This is a review of a nanobody (VHH) aimed at a response regulatory domain-containing protein from Thalassobaculum. Domains of this family typically act as signaling switches controlled by phosphorylation of an aspartate. All structures and binding outcomes here are computed; none has been measured.

Target sequence: MGPRTALVADDCALTREVHADLLRSIGLAVTAVGSGNAAAEAVRRAIAAHRRVYDLTLLDFDMADGDGLSSARQIRSAQAGLWAAPLLCVTGHRLDRVEPACFAAGFDAVLSKPFRLETVARWLRNPAVG

Starting binder, the first parent: QVQLVESGGGLVQPGGSLRLSCVDSRSVSNILRRNWYRQAPGKERELVAALNRGGRPNYADSVKGRFTISRDNAKNTVYLQMRDLKPEDTAVYYCNLFLRSVDDDDPWGQGTQVTVSS

Computed backbone of the complex, before any changes:
């Protein structure tokens, strides 16, 4: 029984490390990347290697080199026909302004920055089926 | 206290079809995911189908290709269309809503029995 894994994407290095450390504190093995395109590539590489898909992916809404919406669309496209783990958006924007686009792009939820760790952890206790 | 009401269960022969319905009588808001679980005698409750807020479905491997989850937001109803039913699908089926707020209890229905027997 190996550790569950997470992918974190945020183009602010400080925020990226804070989010990665929070997820590590609940036992996740975290891959942290600096852009939405890097996140999509990490997912594609994992699928191509016939290895585990990340058990949770946390994407910032605004990122240079592939924003959160573009990244989510790429990730969901890569996961077509496969089990799709929780994909969560984090944002400093008002939720009502960004949620419709986020849900349309394939996010399961949108969280305000800063977020409560429990809000993310409950997705690990109640994952979509694999 | 929110109540979900499942219906549509019954006795069917192998290969048959049933459509389960789950009505949210209180029109619960801020739903992130709509779920169908099942529990067979002597087994743990398992998630069989889920529909996220954007309308993307996920299925357990054991039902993939045979079950379809859908919703009608105007009727506050989630459906589980079950086709090509097998004896191992025999269980009590429960609907459940996964809500945005961690401070609210996620509601469950009372369950509807599905029995697949010749």
């Amino acid at each position: 029984m190996g550790p569950r894994t997470a992918l974190v994407a945020d183009d602010c290095a400080l925020t990226r490390e804070v989010h990665a450390d929070l997820l590590r504190s609940i036992g996740l093995a975290v891959t942290a990347v600096g852009s939405g395109n890097a996140a999509a590539e990490a997912v594609r590489r994992a699928i191509a290697a016939h290895r585990r898909v990340y058990d949770l992916t946390l994407l910032d809404f605004d990122m240079a080199d592939g924003d959160g919406l573009s990244s989510a669309r790429q990730i969901r496209s890569a996961q077509a026909g496969l089990w799709a783990a929780p994909l969560l958006c984090v944002t400093g924007h008002r939720l009502d302004r960004v949620e419709p686009a986020c849900f349309a792009a394939g996010f399961d939820a949108v969280l305000s920055k800063p977020f409560r760790l429990e809000t993310v952890a409950r997705w690990l206790r109640n994952p979509a089926v694999g | 206290q929110v109540q979900l009401v499942e219906s549509g269960g019954g006795l069917v022969q192998p290969g048959g079809s049933l459509r389960l319905s789950c009505v949210d009588s209180r029109s619960v808001s801020n739903i992130l995911r709509r779920n169908w679980y099942r529990q067979a005698p002597g087994k743990e409750r398992e998630l069989v189908a889920a529909l996220n807020r954007g309308g993307r479905p996920n299925y357990a491997d054991s039902v993939k290709g045979r079950f379809t989850i859908s919703r009608d937001n105007a009727k506050n109803t989630v459906y589980l269309q079950m086709r090509d039913l097998k004896p191992e699908d025999t269980a009590v089926y429960y609907c459940n809503l996964f809500l945005r707020s961690v401070d609210d209890d996620d509601p469950w229905g009372q369950g509807t029995q599905v029995t697949v027997s010749s």

Residues are numbered sequentially along each chain shown, not by an antibody scheme.

The site poses a mixed chemical problem. Target Phe103 and Trp123 offer aromatic surface, but around them sit the positive charges of Arg76, Arg116 and Arg122 and the negative charges of Glu99 and Asp108. A binder has to cover the rings while placing polar and charged groups sensibly. The parent approaches with all three CDRs and some framework. Each variant below is compared with the parent of the moment, which changes only when stated.

## F98E

Consequence of F98E: strongly weakened binding, as predicted. In the parent, Phe98 in CDR3 packs against target Arg122, Trp123 and Asn126. With Glu98 the model finds no pose it can trust, so the new contacts are unknown. A likely reason is that a charged side chain is a poor replacement for an aromatic ring beside Trp123, even with Arg122 close by. The parent stays.

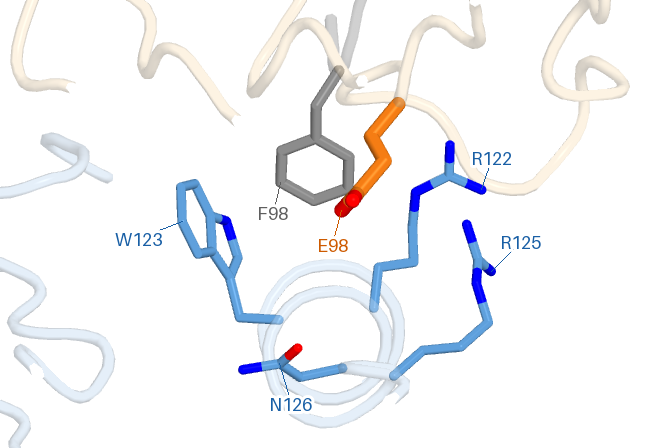
F98E, with target residues Arg122, Trp123, Arg125 and Asn126; the old side chain is gray, the new one orange and the target's residues blue. Each close-up shows one of several predicted models, with close polar atoms joined by dashes; the text counts only contacts that most of the models share.

## R33W

Mutation: R33W | predicted binding call: far weaker than the running best. Arg33 in CDR1 uses its side chain to hydrogen-bond to the backbone of target Asn126. The Trp33 model gives no dependable placement, so that bond cannot be counted on. The bulkier, uncharged side chain probably does not fit the role Arg33 plays. The parent is kept.

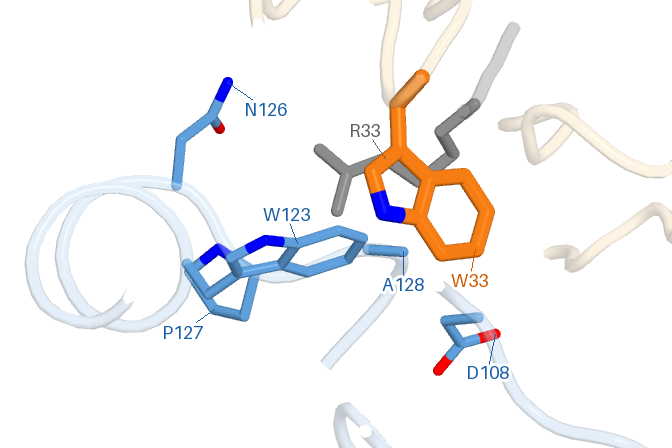
R33W, with target residues Asp108, Trp123, Asn126, Pro127 and Ala128.

## F98L and V102I

As far as binding the target goes, F98L with V102I is predicted to be highly detrimental. Both positions are in CDR3. In the parent, Phe98 covers target Arg122, Trp123 and Asn126, while Val102 packs on Glu118, Thr119 and Arg122. No reliable pose emerges for the pair. Leu98 is greasy but lacks an aromatic ring, which may matter; the loss cannot be divided between the edits. The parent is unchanged.

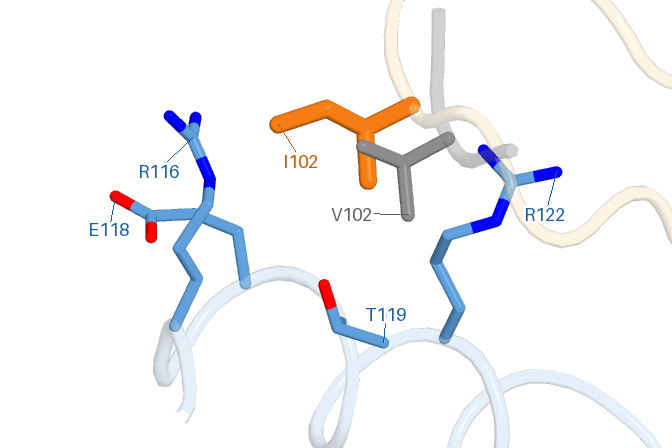
V102I, with target residues Arg116, Glu118, Thr119 and Arg122.

## L32V and R33E

If you make L32V and R33E in this binder, predicted binding to the target stays about where it was. Both edits are in CDR1. Leu32 packs on target Phe103, Ala109 and Trp123; the shorter Val32 keeps only Trp123. Glu33 gives up Arg33's bond to the Asn126 backbone but packs on Trp123 and forms a salt bridge with target Arg125. The pose also shifts: framework Leu47 loses Ala128 and Val129, and Arg56 leaves Arg76, while Asn58 gains Trp83 and Phe98 gains Arg125. The gains and losses plausibly offset each other. The pair is not carried forward.

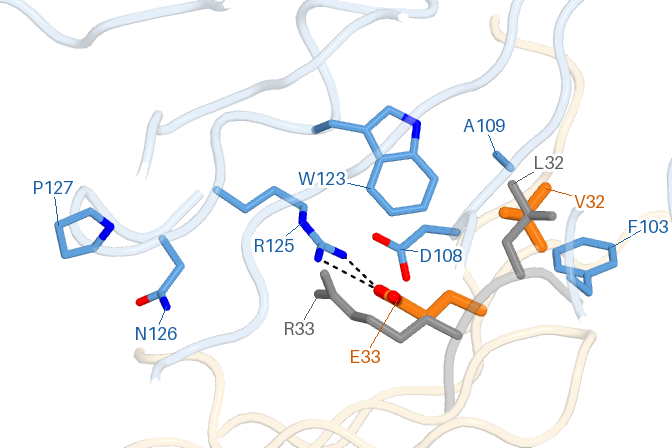
L32V and R33E, with target residues Phe103, Asp108, Ala109, Trp123, Arg125, Asn126 and Pro127.

## D103N

Consequence of D103N: much weaker binding, by prediction. Asp103 in CDR3 makes a salt bridge with target Arg116. Asn103 is nearly the same size but neutral, and its modelled pose is not trustworthy. Since the edit removes charge and changes little else, the lost attraction to Arg116 is the likely cause. The parent stands.

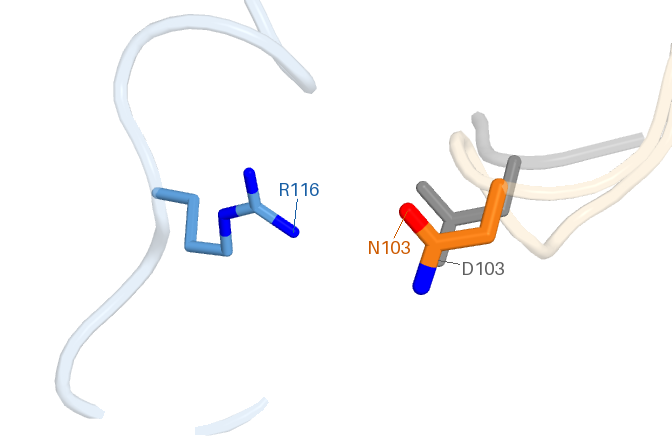
D103N, with target residue Arg116.

## G54R and L99F

Mutation: G54R with L99F | predicted binding call: far weaker than the running best. Gly54 in CDR2 has only a marginal contact with target Phe103. Leu99 in CDR3 hydrogen-bonds to Arg122 through its own backbone, so its side chain does not make that bond. The model offers no secure pose for the pair. Arg54 puts a long, charged chain where there was none, a possible source of trouble, but Phe99 may share the blame. The parent remains.

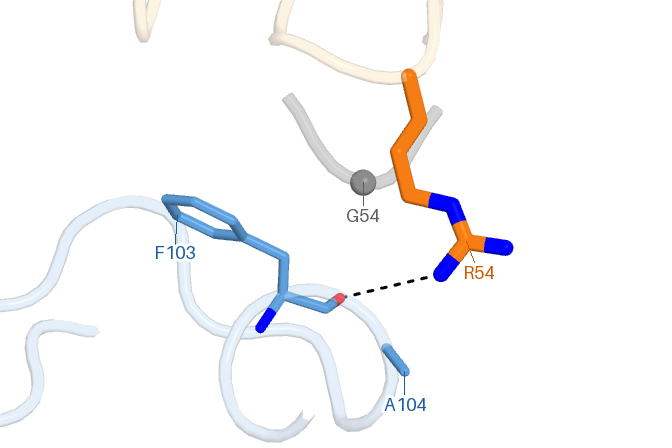
G54R, with target residues Phe103 and Ala104.

## G54S

As far as binding the target goes, G54S is predicted to be detrimental. This tests CDR2 position 54 alone, where glycine only grazes target Phe103. Serine is small and polar, yet its pose cannot be relied on either. The added side chain may be unwelcome so close to the target, though no contact confirms it. The parent is retained.

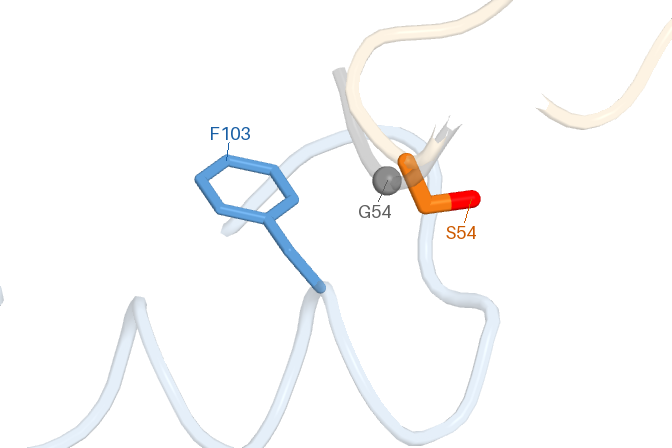
G54S, with target residue Phe103.

## S101Q and V102L

If you make S101Q and V102L in this binder, predicted binding to the target goes down sharply. In CDR3, Ser101 has little more than a glancing contact with target Arg122, while its neighbor Val102 packs on Glu118, Thr119 and Arg122. The new pose is too uncertain to read. Both replacements are larger, so crowding is possible, but the two effects cannot be separated. The parent holds.

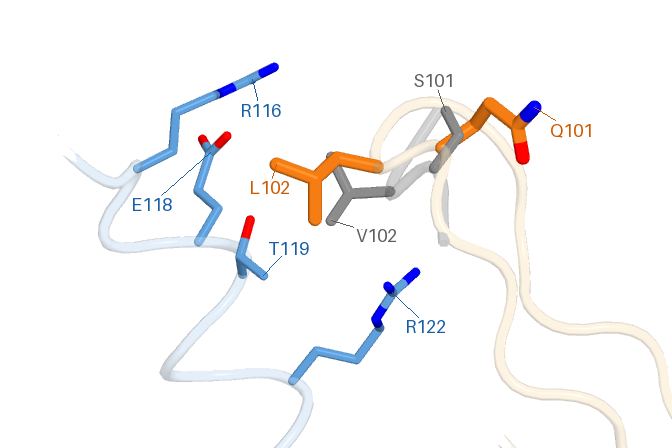
S101Q and V102L, with target residues Arg116, Glu118, Thr119 and Arg122.

## R56Q

Consequence of R56Q: strengthened binding, according to the model. Arg56 in CDR2 packs on target Arg76, placing two positive charges close together. Gln56 keeps the packing without the charge, and relief from that repulsion is the likely benefit. Elsewhere, Asn58 exchanges Ala128 for Trp83, Leu47 loses Ala128, and Arg33 loses its bond to the Asn126 backbone. The gain is predicted despite those losses. The variant with Gln56 becomes the parent.

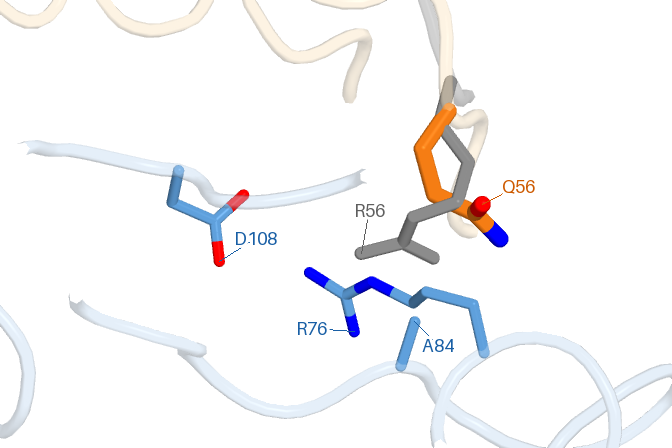
R56Q, with target residues Arg76, Ala84 and Asp108.

## Q56Y

Mutation: Q56Y | predicted binding call: improved relative to the running best. At the same CDR2 position, Gln56 packs on target Arg76 alone. Tyr56 keeps that contact and adds Gly106. A neutral aromatic ring can lie against an arginine and offers more surface than glutamine, which probably explains the gain. The variant with Tyr56 is the new parent.

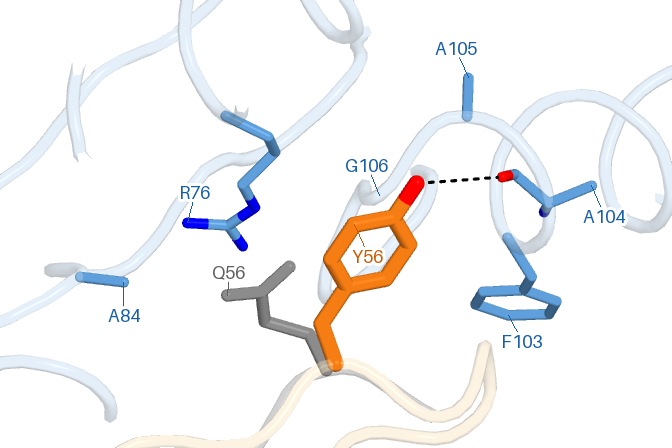
Q56Y, with target residues Arg76, Ala84, Phe103, Ala104, Ala105 and Gly106.

## R53D

As far as binding the target goes, R53D is predicted to be severely detrimental. Arg53 in CDR2 packs on target Phe103. Asp53 is much shorter and reverses the charge, and the model cannot place it with confidence. The likely loss is the long side chain that covers the phenylalanine ring. The parent, with Arg53, continues.

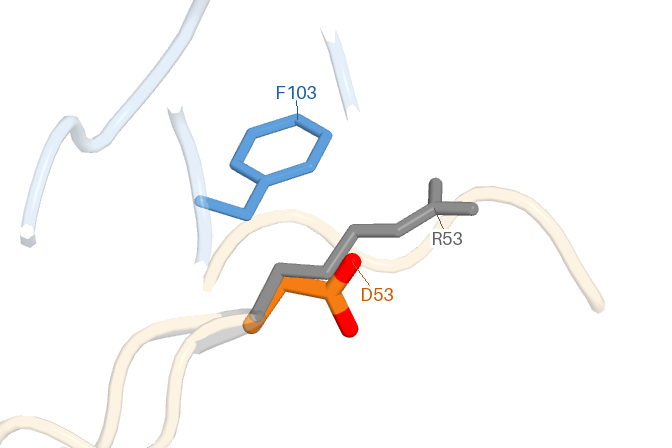
R53D, with target residue Phe103.

## G54N and S101A

If you make G54N and S101A in this binder, predicted binding to the target goes down by a large margin. Asn54 in CDR2 makes only slight contact with target Phe103 and Gly106, and Ala101 in CDR3 has no lasting contact. The pose moves: Arg100 now packs on Glu99, but Val102 loses Glu118. Asn54 adds bulk without a firm contact in return, though the contacts do not fully explain so large a drop or show which edit drives it. The parent is kept.

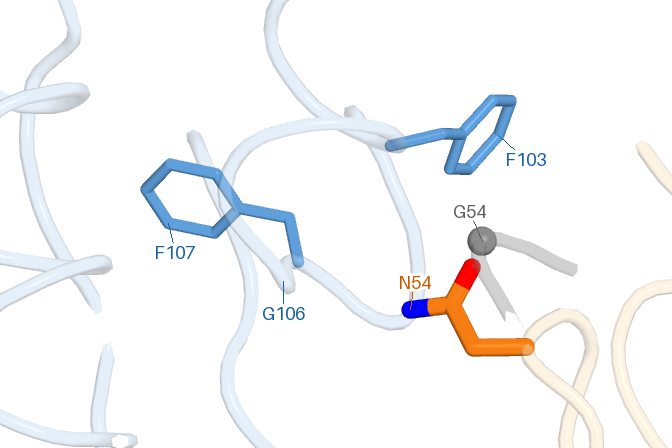
G54N, with target residues Phe103, Gly106 and Phe107.

## N52H

Consequence of N52H: greatly weakened binding, in the prediction. In the parent, the side chain of Asn52 in CDR2 hydrogen-bonds to both the backbone of target Gly106 and Asp108. His52 keeps the Asp108 bond and packs on that residue, but the Gly106 bond disappears. The bulkier ring seemingly cannot serve both partners as the compact amide does. Asn52 stays in the parent.

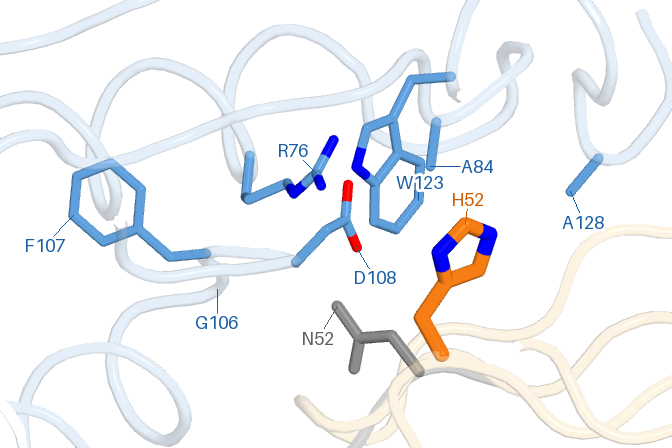
N52H, with target residues Arg76, Ala84, Gly106, Phe107, Asp108, Trp123 and Ala128.

## Y56R and V102D

Mutation: Y56R with V102D | predicted binding call: far weaker than the running best. In CDR2, Tyr56 packs on target Arg76 and Gly106; Arg56 loses Gly106 and again sets like charges side by side. In CDR3, Val102 gives up its packing on Glu118, Thr119 and Arg122, while Asp102 gains salt bridges with Arg116 and Arg122 and a hydrogen bond to Thr119. Those new polar contacts evidently do not rescue the pair. Renewed repulsion at Arg76 may contribute, but the split is unknown. The parent remains.

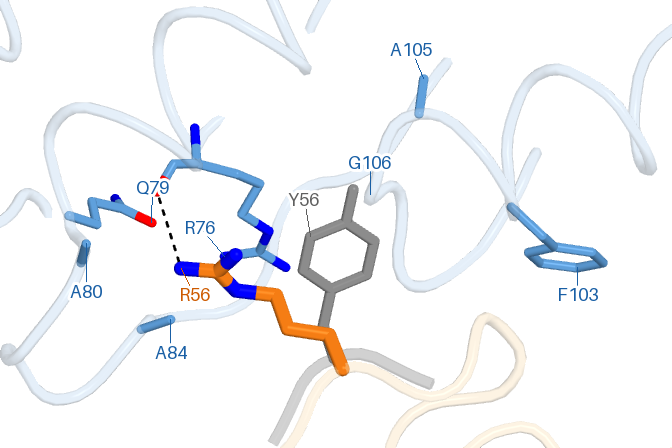
Y56R, with target residues Arg76, Gln79, Ala80, Ala84, Phe103, Ala105 and Gly106.

## R33M and F98W

As far as binding the target goes, R33M with F98W is predicted to be strongly detrimental. The direct contacts hardly change: Met33 in CDR1 still packs on target Trp123, as Arg33 does in this parent, and Trp98 in CDR3 still covers Arg122 and Trp123. Nearby, Leu32 loses Trp123 and framework Tyr37 loses Pro127, while Trp108 gains Gly130. These modest shifts do not account for the size of the drop, and neither edit can be singled out. The parent is unchanged.

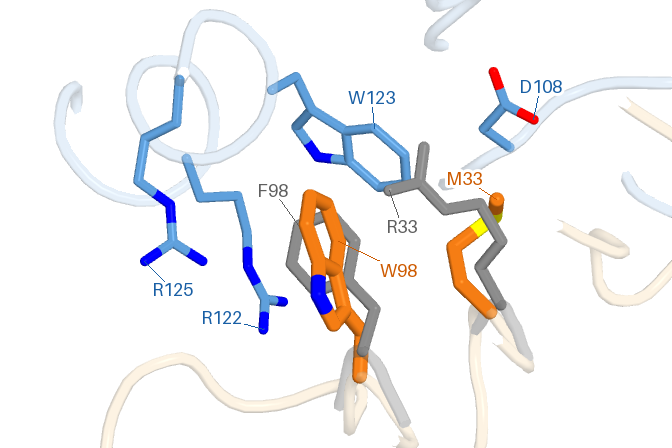
R33M and F98W, with target residues Asp108, Arg122, Trp123 and Arg125.

## R53K and Y56F

If you make R53K and Y56F in this binder, predicted binding to the target goes up. Both edits are in CDR2. Lys53 still packs on target Phe103, as Arg53 did. Phe56 keeps Arg76 and Gly106 and adds Ala104 and Ala105. Losing the tyrosine hydroxyl may suit this partly nonpolar patch, but the pair was tested together, so neither edit earns the credit alone. The variant with Lys53 and Phe56 becomes the parent.

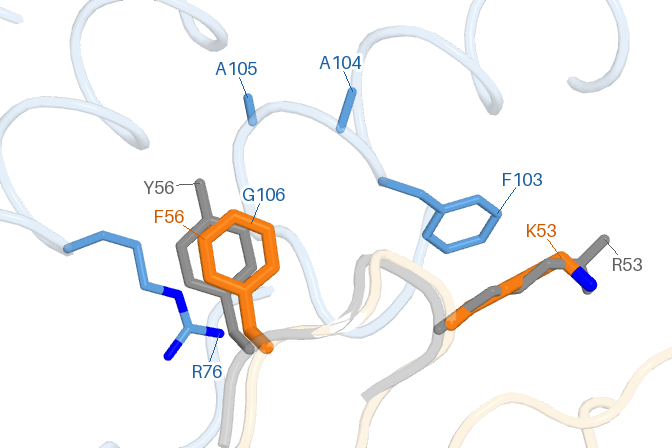
R53K and Y56F, with target residues Arg76, Phe103, Ala104, Ala105 and Gly106.

## N58E

Consequence of N58E: weakened binding, the model predicts. Asn58 in CDR2 packs on target Trp83 and Ala84, and its side chain hydrogen-bonds to the Ala84 backbone. Glu58 keeps the packing but loses the bond, and framework Trp108 loses Pro127. Exchanging a neutral amide for a charged acid probably costs that polar match. Asn58 is retained in the parent.

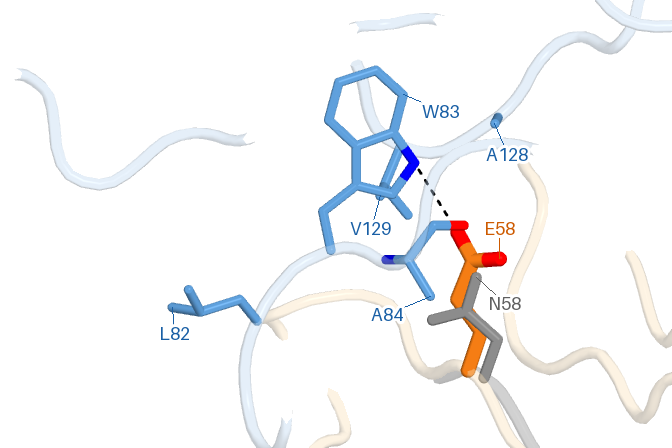
N58E, with target residues Leu82, Trp83, Ala84, Ala128 and Val129.

## L32I and L99M

Mutation: L32I with L99M | predicted binding call: far weaker than the running best. Leu32 in CDR1 packs on target Phe103 and Trp123; Ile32 keeps only Trp123. Met99 in CDR3 retains the backbone hydrogen bond to Arg122, and Arg33 gains packing on Trp123. The branched Ile32 may fit Phe103 less well, but that one lost contact hardly explains a large drop, and Met99 could contribute. The parent is not replaced.

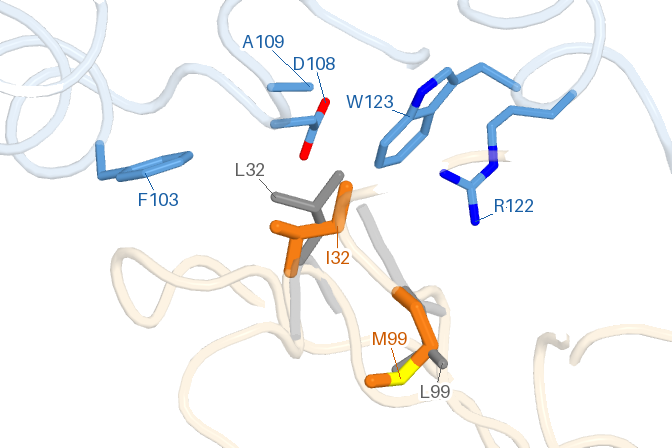
L32I and L99M, with target residues Phe103, Asp108, Ala109, Arg122 and Trp123.

## The design that stands

The overall best is the variant with Lys53 and Phe56, which is predicted to bind far better than the starting design.

Final binder sequence: QVQLVESGGGLVQPGGSLRLSCVDSRSVSNILRRNWYRQAPGKERELVAALNKGGFPNYADSVKGRFTISRDNAKNTVYLQMRDLKPEDTAVYYCNLFLRSVDDDDPWGQGTQVTVSS

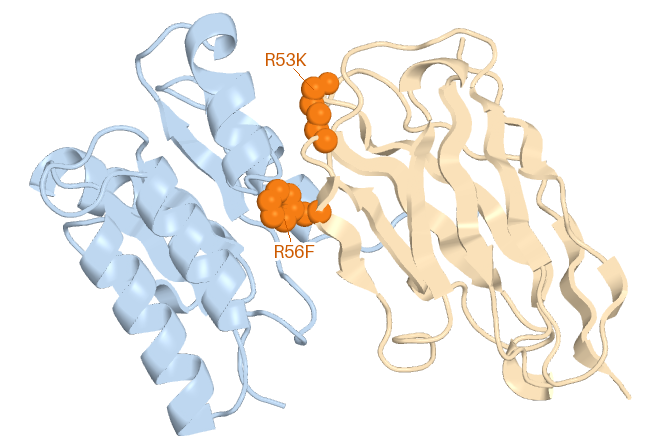
The whole final complex, with the target pale blue, the binder pale orange, and the side chains that differ from the start shown as orange spheres.

## What this target wants from a binder

The predictions favor a neutral, broad side chain at binder position 56, beside target Arg76. Glutamine improves on arginine, and tyrosine on glutamine; phenylalanine comes with a further gain, though shared with R53K. Position 53 favors a long, positively charged chain over Phe103: both arginine and lysine keep that packing, whereas aspartate fares badly.

Asn52 and Asn58 appear to be worth keeping for their side-chain hydrogen bonds, to Gly106 and Asp108 and to Ala84 respectively. Gly54 is best left bare: serine alone is harmful, and the larger replacements fail in company with other edits.

In CDR3, Asp103 needs its negative charge for Arg116. Phe98 should stay aromatic rather than acidic; leucine and tryptophan also accompany losses there, but only in pairs. Val102 is best treated with caution, since isoleucine, leucine and aspartate all appear in poor variants, none tested alone.

CDR1 is less settled. Tryptophan at position 33 is clearly unfavorable, yet glutamate with L32V is tolerated. Leu32 reaches both Phe103 and Trp123 and is a sensible residue to keep. Above all, the predictions advise against placing positive charge next to Arg76, removing negative charge from Arg116, or trading a well-fitted contact for mere bulk.